The target is a Streptomyces killer toxin-like beta/gamma crystallin domain-containing protein from Streptomycetaceae. Its binding site is a patch of strands and adjoining loops, and the binder is an antibody Fv. All structures here are generated by a model, and the effects on binding are predicted from those interfaces rather than measured.

Target sequence: MNLTRKLAAGAIAAGLTTVGVLAATPASATVVNSTCNLSSVVTVHYGSPTDHTYCYVWDGGPANEGWMNIQGSTRVCSNSYTGWVRGTSGTTYPFSRNWCTATQGETLNLIHFTGN

Starting design: VH: EVQLLESGGGLVQPGGSLRLSCAASGFTFSDYHMSWVRQAPGKGLEWVSSIFRDSDFIYYADSVKGRFTISRDNSKNTLYLQMNSLRAEDTAVYYCARIFGWTEDDNPFIDVWGQGTTVTVSS VL: QAVLTQPASLSASPGASASLTCTLRSGLNVGDHWIYWYQQKPGSPPQYLLRYNSDSIKQQGSGVPSRFSGSKDASANAGILLISGLQSEDEADYYCMIYHKNAYVFGGGTKLTVL

A model of the two together, with the target as the first chain:
Amino acid sequence: MNLTRKLAAGAIAAGLTTVGVLAATPASATVVNSTCNLSSVVTVHYGSPTDHTYCYVWDGGPANEGWMNIQGSTRVCSNSYTGWVRGTSGTTYPFSRNWCTATQGETLNLIHFTGN
Amino acid sequence: EVQLLESGGGLVQPGGSLRLSCAASGFTFSDYHMSWVRQAPGKGLEWVSSIFRDSDFIYYADSVKGRFTISRDNSKNTLYLQMNSLRAEDTAVYYCARIFGWTEDDNPFIDVWGQGTTVTVSS
Amino acid sequence: QAVLTQPASLSASPGASASLTCTLRSGLNVGDHWIYWYQQKPGSPPQYLLRYNSDSIKQQGSGVPSRFSGSKDASANAGILLISGLQSEDEADYYCMIYHKNAYVFGGGTKLTVL
């Protein structure tokens, strides 16, 4: 999956590589949107009653943040990564090894990785 | 059998300090997030603080921020609460609590409680 | 404004049912929250009873009798603990709790008297 193309097409594109968060960084992102069936992945769940997912990976590099715009989020889950997502309220919601944190309807705007 | 055993409570003057400990047994302590919850005499339950299993995320109630410090030592299966600048309103039974929460479908919640240790802040 | 509001006391007869409410403040929606229930008898620590999100997504605590059940009343913005077939050992304090912005927020508790 090409995260750079996907990020440029939506609200996410502004935050991961070059807009709003990053200055003159390389074109490749180190936080990327991915498929959800990975052994190392962060899964953001949203929507009701139908559960939808958006999934993120990080390669451990210095660019450890990505923009998102996920409305009606329900939880953030990780199998191996540590970090947090941020809501528009400014509240951060942690993710850690084999853990989910409820986000209770908040719109999420940022993902931040701290460990893998 | 899962057990949480608190200690370190006692009588202290306002402005004083105490350190509470919670010895955990019967489960893999390093796999669980932990919490302190208190109950003033004749009053309800009040969450005080929580700490993630790797000590990478720590949260406090507004009433204790800057005065209390939660910590853990996973090699000793022990949770701690350092309480400084104690006030009369900190008088309570302090419970050690285990936080349960798995991936995918669970929200975090308190599933196991200790027996409590009593802190009395009085002149 | 308290985040969770519970009536201070409730009385019911043995064999009857008690319905304990836990109302979320304005600005919160009970539909967005798991509701957790705890029982505390005098001189003892609280014990986990059950949690409820929907009729298909709920969990009973270990050893908790099936006469304890959870539900929600969306029009009242409230979680509900129903205790049917009341027994004298059900006399206790009952607390609701929600996980909210990384905090574990308790209601004020309801003292249930069985007479």

Numbering runs sequentially along each chain. Binder residues are marked VH or VL, and unmarked residues belong to the target. At the start, VH covers Pro94, Arg97 and Trp99, while VL meets Thr91, Thr92, Thr101 and Gln104. Each variant is built on and compared with the baseline, the best design so far.

## Variant 1: VH R53E + T103Q

With R53E in CDR-H2 and T103Q in CDR-H3, predicted affinity falls sharply. In the baseline, VH Arg53 hydrogen-bonds to the backbone of Arg97, and VH Thr103 rests against Asn98 and Trp99. Glutamate might seem a better neighbour for the positive Arg97, but the variant has no reliable pose, so contacts cannot explain the loss.

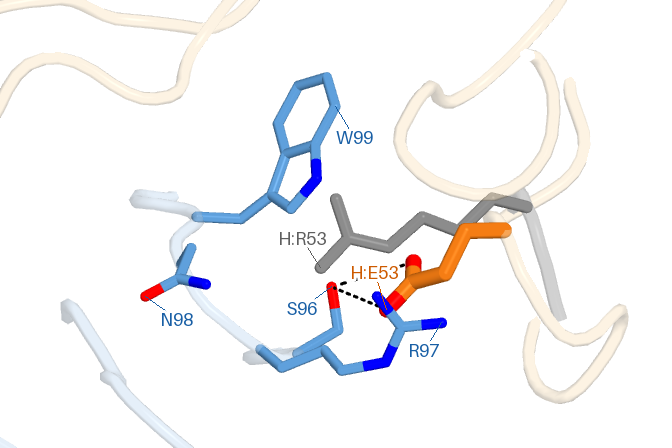
VH R53E, with the old side chain gray, the new one orange, and target residues including Arg97 and Trp99 blue. Throughout, dashed lines are the polar contacts of just the one model drawn; some don't hold up in repeat predictions, and the text doesn't count them.

## Variant 2: VH S30E + F52G

Combining S30E in CDR-H1 with F52G in CDR-H2 is expected to give a much weaker binder. VH Ser30 only grazes Arg97, whereas VH Phe52 lies against Pro94 and Trp99. Losing that ring is the likelier cause, although the replacements are not separated and the new placement is uncertain.

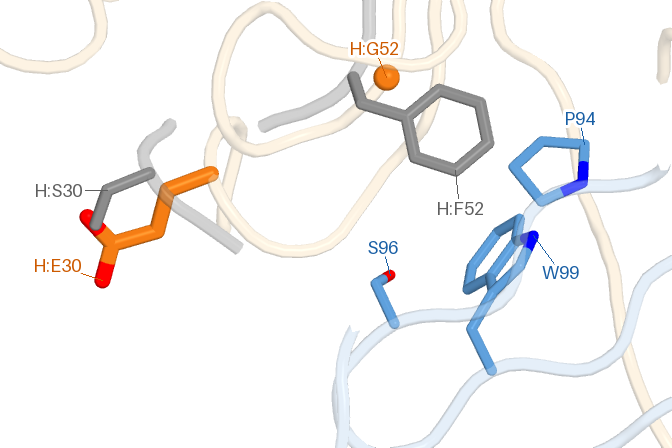
VH S30E + F52G, shown with Pro94, Ser96 and Trp99.

## Variant 3: VH R53L + T103N

R53L + T103N leaves predicted affinity about the same, and the baseline stays. VH Leu53 loses the bond to Arg97 and only brushes it and Ser96, while VH Asn103 just reaches Cys100. Elsewhere, VH His33 gains a hydrogen bond to Trp99 and VL His33 loses one to Gln104. Relief of the repulsion between the two arginines may offset the lost contacts.

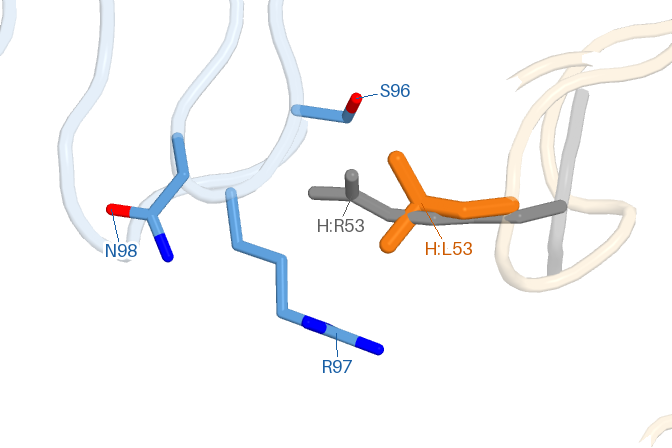
VH R53L, shown with Ser96, Arg97 and Asn98.

## Variant 4: VH Y59F + VL D32P

Y59F in CDR-H2, together with D32P in CDR-L1, lowers predicted affinity. The original residues contact Pro94 and Gln104, respectively. Phenylalanine keeps the ring and drops only a hydroxyl, whereas proline restricts the backbone and could distort CDR-L1. Without a dependable pose, this remains conjecture.

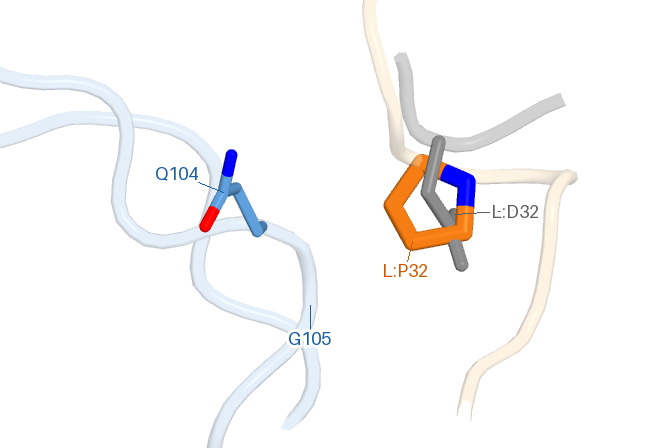
VL D32P, shown with Gln104 and Gly105.

## Variant 5: VH R53E + P108F

When R53E is paired with P108F in CDR-H3, predicted affinity falls steeply. VH Pro108 sits against Trp99 in the baseline, and a bulky ring may not fit there, though the variant cannot be placed with confidence. Both variants carrying VH Glu53 fare badly, which casts suspicion on it without isolating it.

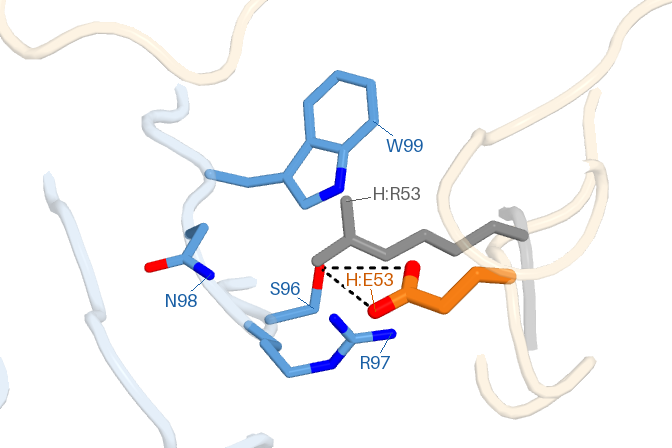
VH R53E, shown with Ser96, Arg97 and Trp99.

## Variant 6: VH F100A + VL H33Y

With F100A in CDR-H3 and H33Y in CDR-L1, predicted affinity rises, and both replacements enter the baseline. VH Ala100 is as marginal to Trp99 as the phenylalanine it replaces. VL Tyr33 still lies against Gln104 but lacks the histidine's hydrogen bond, and the salt bridge from VH Asp105 to Arg75 also disappears. The larger tyrosine ring may suit Gln104, but the contacts do not explain the gain.

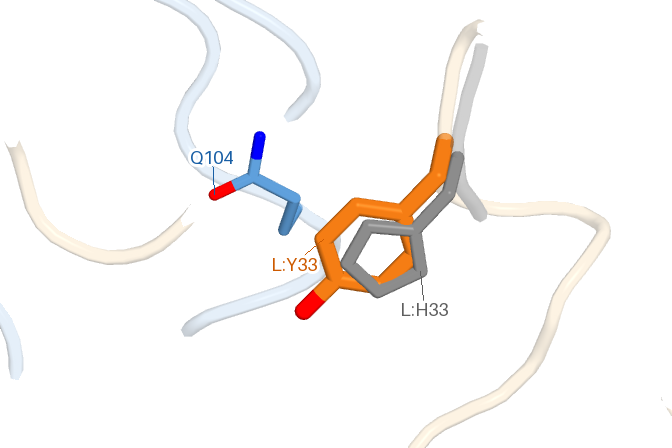
VL H33Y, shown with Gln104.

## Variant 7: VH F57Y + VL D32G

The variant carrying F57Y in CDR-H2 and D32G in CDR-L1 is expected to be a far weaker binder. In the baseline, VH Phe57 fits against Thr82, Gly83 and Pro94, and VL Asp32 meets Gln104. An added hydroxyl could crowd the first patch, while glycine removes a side chain and may loosen its loop. No trustworthy pose is available to distinguish these possibilities.

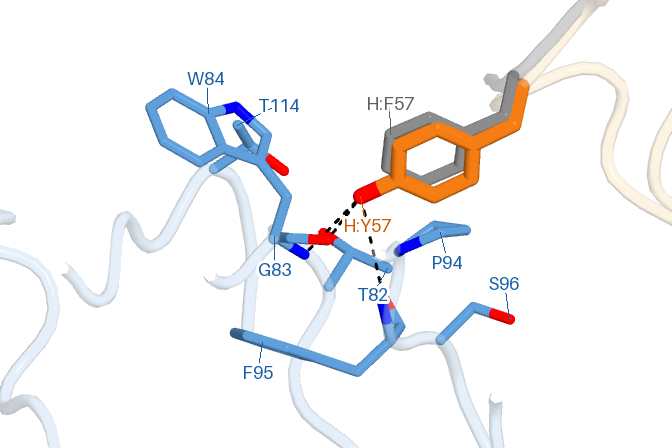
VH F57Y, shown with Thr82, Gly83 and Pro94.

## Variant 8: VL D32S + Y33A

Predicted affinity falls a long way with D32S + Y33A. Both original CDR-L1 side chains lean on Gln104, and both replacements are smaller. The binding arrangement is unresolved, but a loss of surface around Gln104 is a plausible cause.

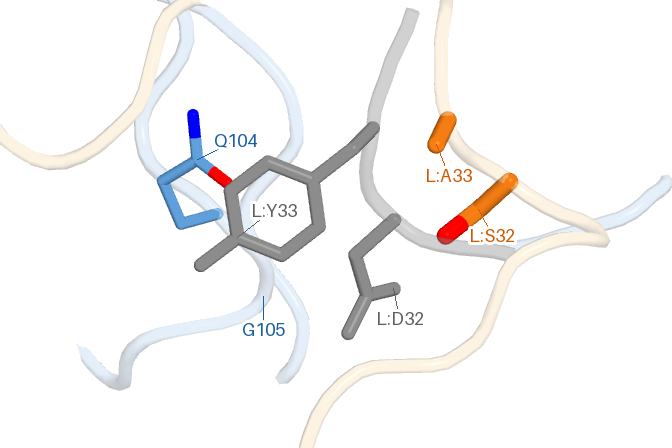
VL D32S + Y33A, shown with Gln104 and Gly105.

## Variant 9: VH F52Y + A100V

F52Y + A100V is expected to make a weaker binder. In the current baseline, VH Phe52 contacts Pro94, Ser96 and Trp99, but tyrosine retains only Pro94. VH Val100 skims Trp99 much as alanine does. The altered contacts suggest that the hydroxyl shifts the ring, although valine may also contribute.

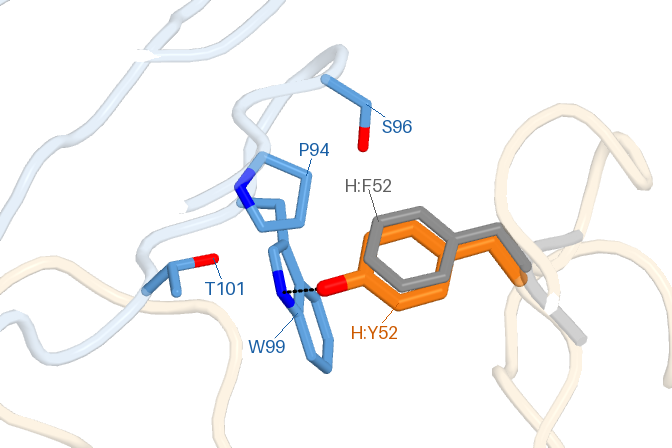
VH F52Y, shown with Pro94, Ser96 and Trp99.

## Variant 10: VH H33L + VL D32F

H33L in CDR-H1 and D32F in CDR-L1 together raise predicted affinity, and this variant becomes the baseline. VH Leu33 keeps the contact with Trp99, now through a nonpolar side chain suited to the indole ring. VL Phe32 extends beyond the aspartate's contact with Gln104 to reach Thr74 and Gly105.

New hydrogen bonds also link VH Arg53 to Ser96 and the backbone of VL Lys101 to Gln104. Broader packing probably helps, but neither replacement can take the credit alone.

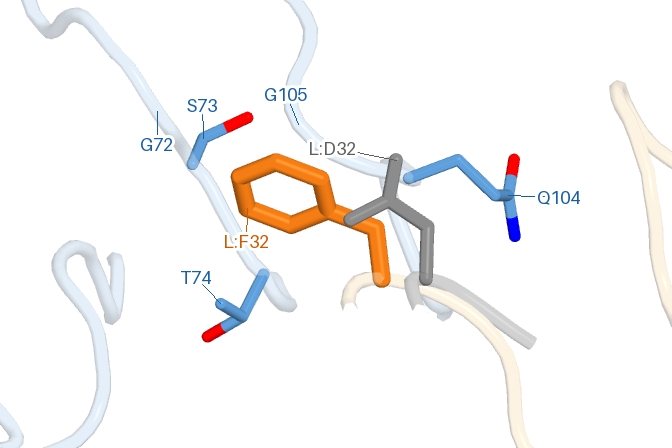
VL D32F, shown with Thr74, Gln104 and Gly105.

## Variant 11: VL F32V + Y33D

After F32V + Y33D, the Fv is expected to be a much weaker binder. VL Val32 makes no lasting contact, giving up Thr74, Gln104 and Gly105, and VL Asp33 hardly reaches Gln104. VL Tyr99 in CDR-L3 also loses Thr101. As in variant 8, short side chains at both positions seem to leave this part of the target poorly covered.

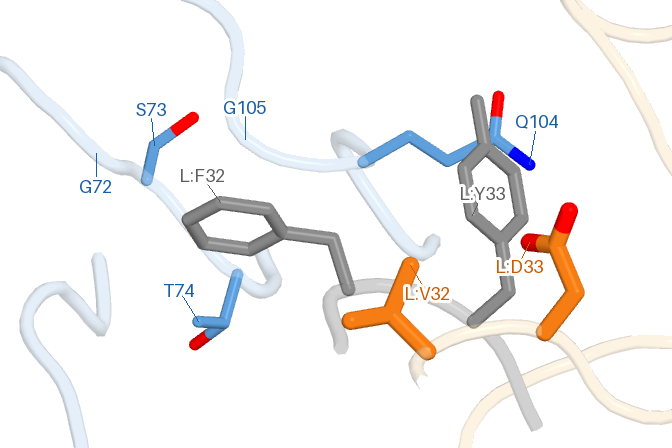
VL F32V + Y33D, shown with Thr74, Gln104 and Gly105.

## Variant 12: VH R53F + I99M

Pairing R53F with I99M in CDR-H3 lowers predicted affinity. VH Phe53 lies against Ser96 and Trp99 but cannot make the arginine's hydrogen bonds to Ser96 and the Arg97 backbone. VH Met99, like the isoleucine here, only grazes Trp99.

Arg97 gains a salt bridge with VH Asp31 and a bond to the backbone of VH Ser30, and VH Phe52 picks up Ser96. These gains apparently fail to compensate.

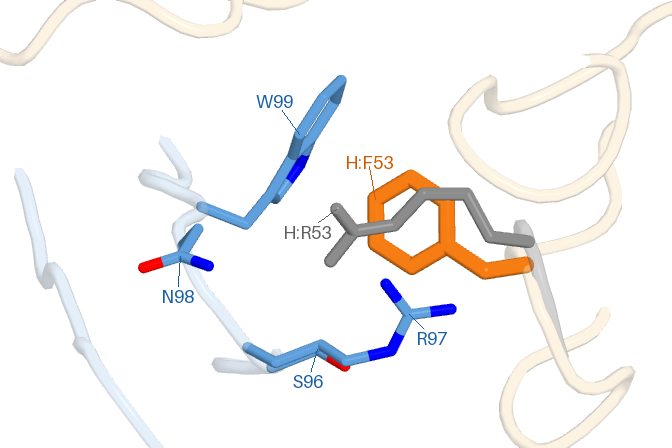
VH R53F, shown with Ser96, Arg97 and Trp99.

## Variant 13: VH F57I + A100L

F57I + A100L brings a large fall in predicted affinity. Branched isoleucine may be a poor substitute for the flat ring over Thr82, Gly83 and Pro94, while leucine adds bulk at the edge of Trp99. The pose is too uncertain to confirm either effect, but both variants that replace VH Phe57 fare very poorly.

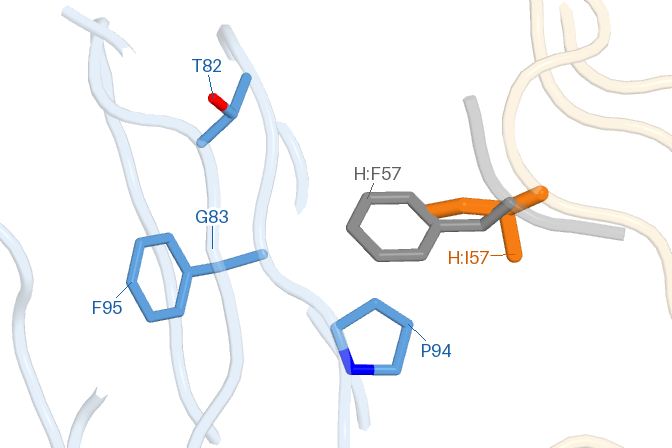
VH F57I, shown with Thr82, Gly83 and Pro94.

## Variant 14: VH E104Q + N107V

With E104Q + N107V in CDR-H3, the design is expected to be a stronger binder, and both replacements carry forward. The backbone bond from VH Glu104 to Arg75 gives way to light contacts between VH Gln104 and Arg75, Cys77, Ser78, Asn79 and Cys100. VH Val107 keeps the asparagine's contact with Ala102 and adds Arg75. Valine may suit the alanine methyl and the arginine's hydrocarbon stem, though its contribution is not isolated.

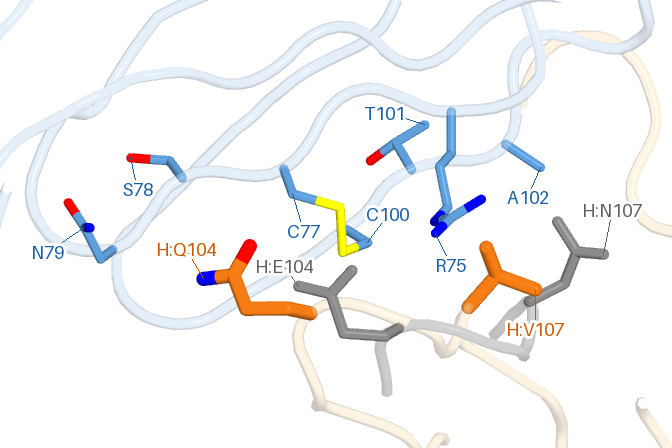
VH E104Q + N107V, shown with Arg75, Cys100 and Ala102.

## Variant 15: VH L33M + R53Q

Predicted affinity falls with L33M + R53Q. VH Met33 still contacts Trp99. VH Gln53 retains the arginine's Trp99 contact and its bond to the Arg97 backbone, but loses the bond to Ser96. VH Ser30, VH Asp31 and VH Phe52 gain the same contacts as in variant 12, again without a net benefit. The missing bond or methionine's greater flexibility could be responsible.

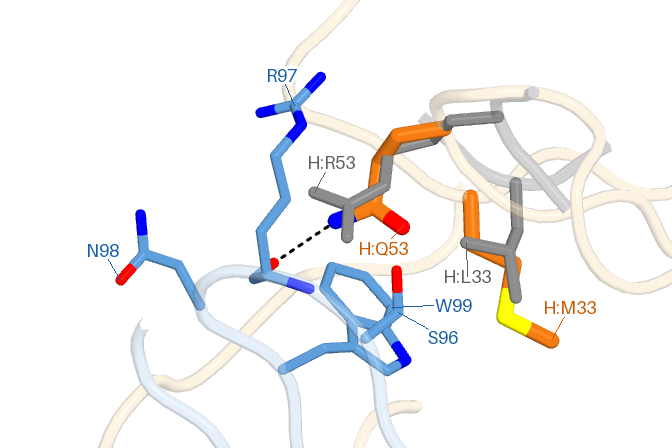
VH L33M + R53Q, shown with Ser96, Arg97 and Trp99.

## The best design and what the predictions favor

Variant 14 is the best overall, carrying VH H33L + F100A + E104Q + N107V and VL D32F + H33Y. It is expected to be a far stronger binder than the starting design, and its interface is modelled with moderate confidence.

Final design: VH: EVQLLESGGGLVQPGGSLRLSCAASGFTFSDYLMSWVRQAPGKGLEWVSSIFRDSDFIYYADSVKGRFTISRDNSKNTLYLQMNSLRAEDTAVYYCARIAGWTQDDVPFIDVWGQGTTVTVSS VL: QAVLTQPASLSASPGASASLTCTLRSGLNVGFYWIYWYQQKPGSPPQYLLRYNSDSIKQQGSGVPSRFSGSKDASANAGILLISGLQSEDEADYYCMIYHKNAYVFGGGTKLTVL

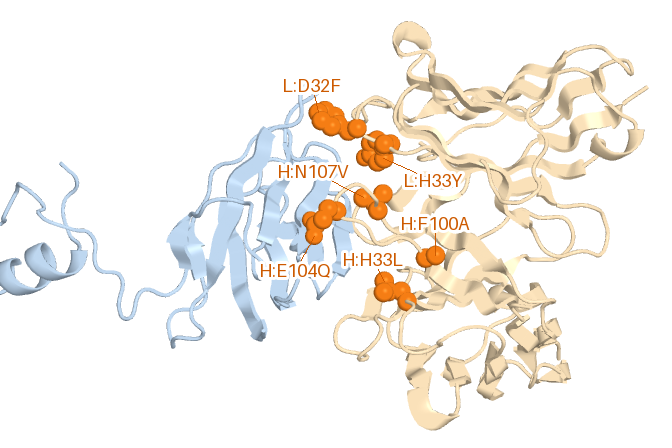
The final complex, with the target pale blue, the binder pale orange, and side chains that differ from the start as orange spheres.

Because the replacements come in pairs, preferences at single positions are inferences. The predictions favor a largely nonpolar surround for Trp99, supplied by VH Leu33, VH Ile99, VH Trp102 and VH Pro108. Pro94 is covered by the rings of VH Phe52, VH Phe57 and VH Tyr59. In CDR-H3, they favor a small VH Ala100, a neutral VH Gln104, and VH Val107 against Arg75 and Ala102. VH Arg53 supplies hydrogen bonds to Ser96 and the Arg97 backbone, although leucine is tolerated in one pairing on the starting design.

Around Gln104, the predictions favor the aromatic VL Phe32 and VL Tyr33, with the former also reaching Gly72, Thr74 and Gly105. CDR-L3 adds backbone bonds from VL Tyr99 and VL Lys101 to Gln104, and a bond from VL Asn102 to the Thr92 backbone. The predictions argue against shrinking both CDR-L1 side chains, placing glutamate at VH position 53, or replacing VH Phe52 or VH Phe57, even with tyrosine.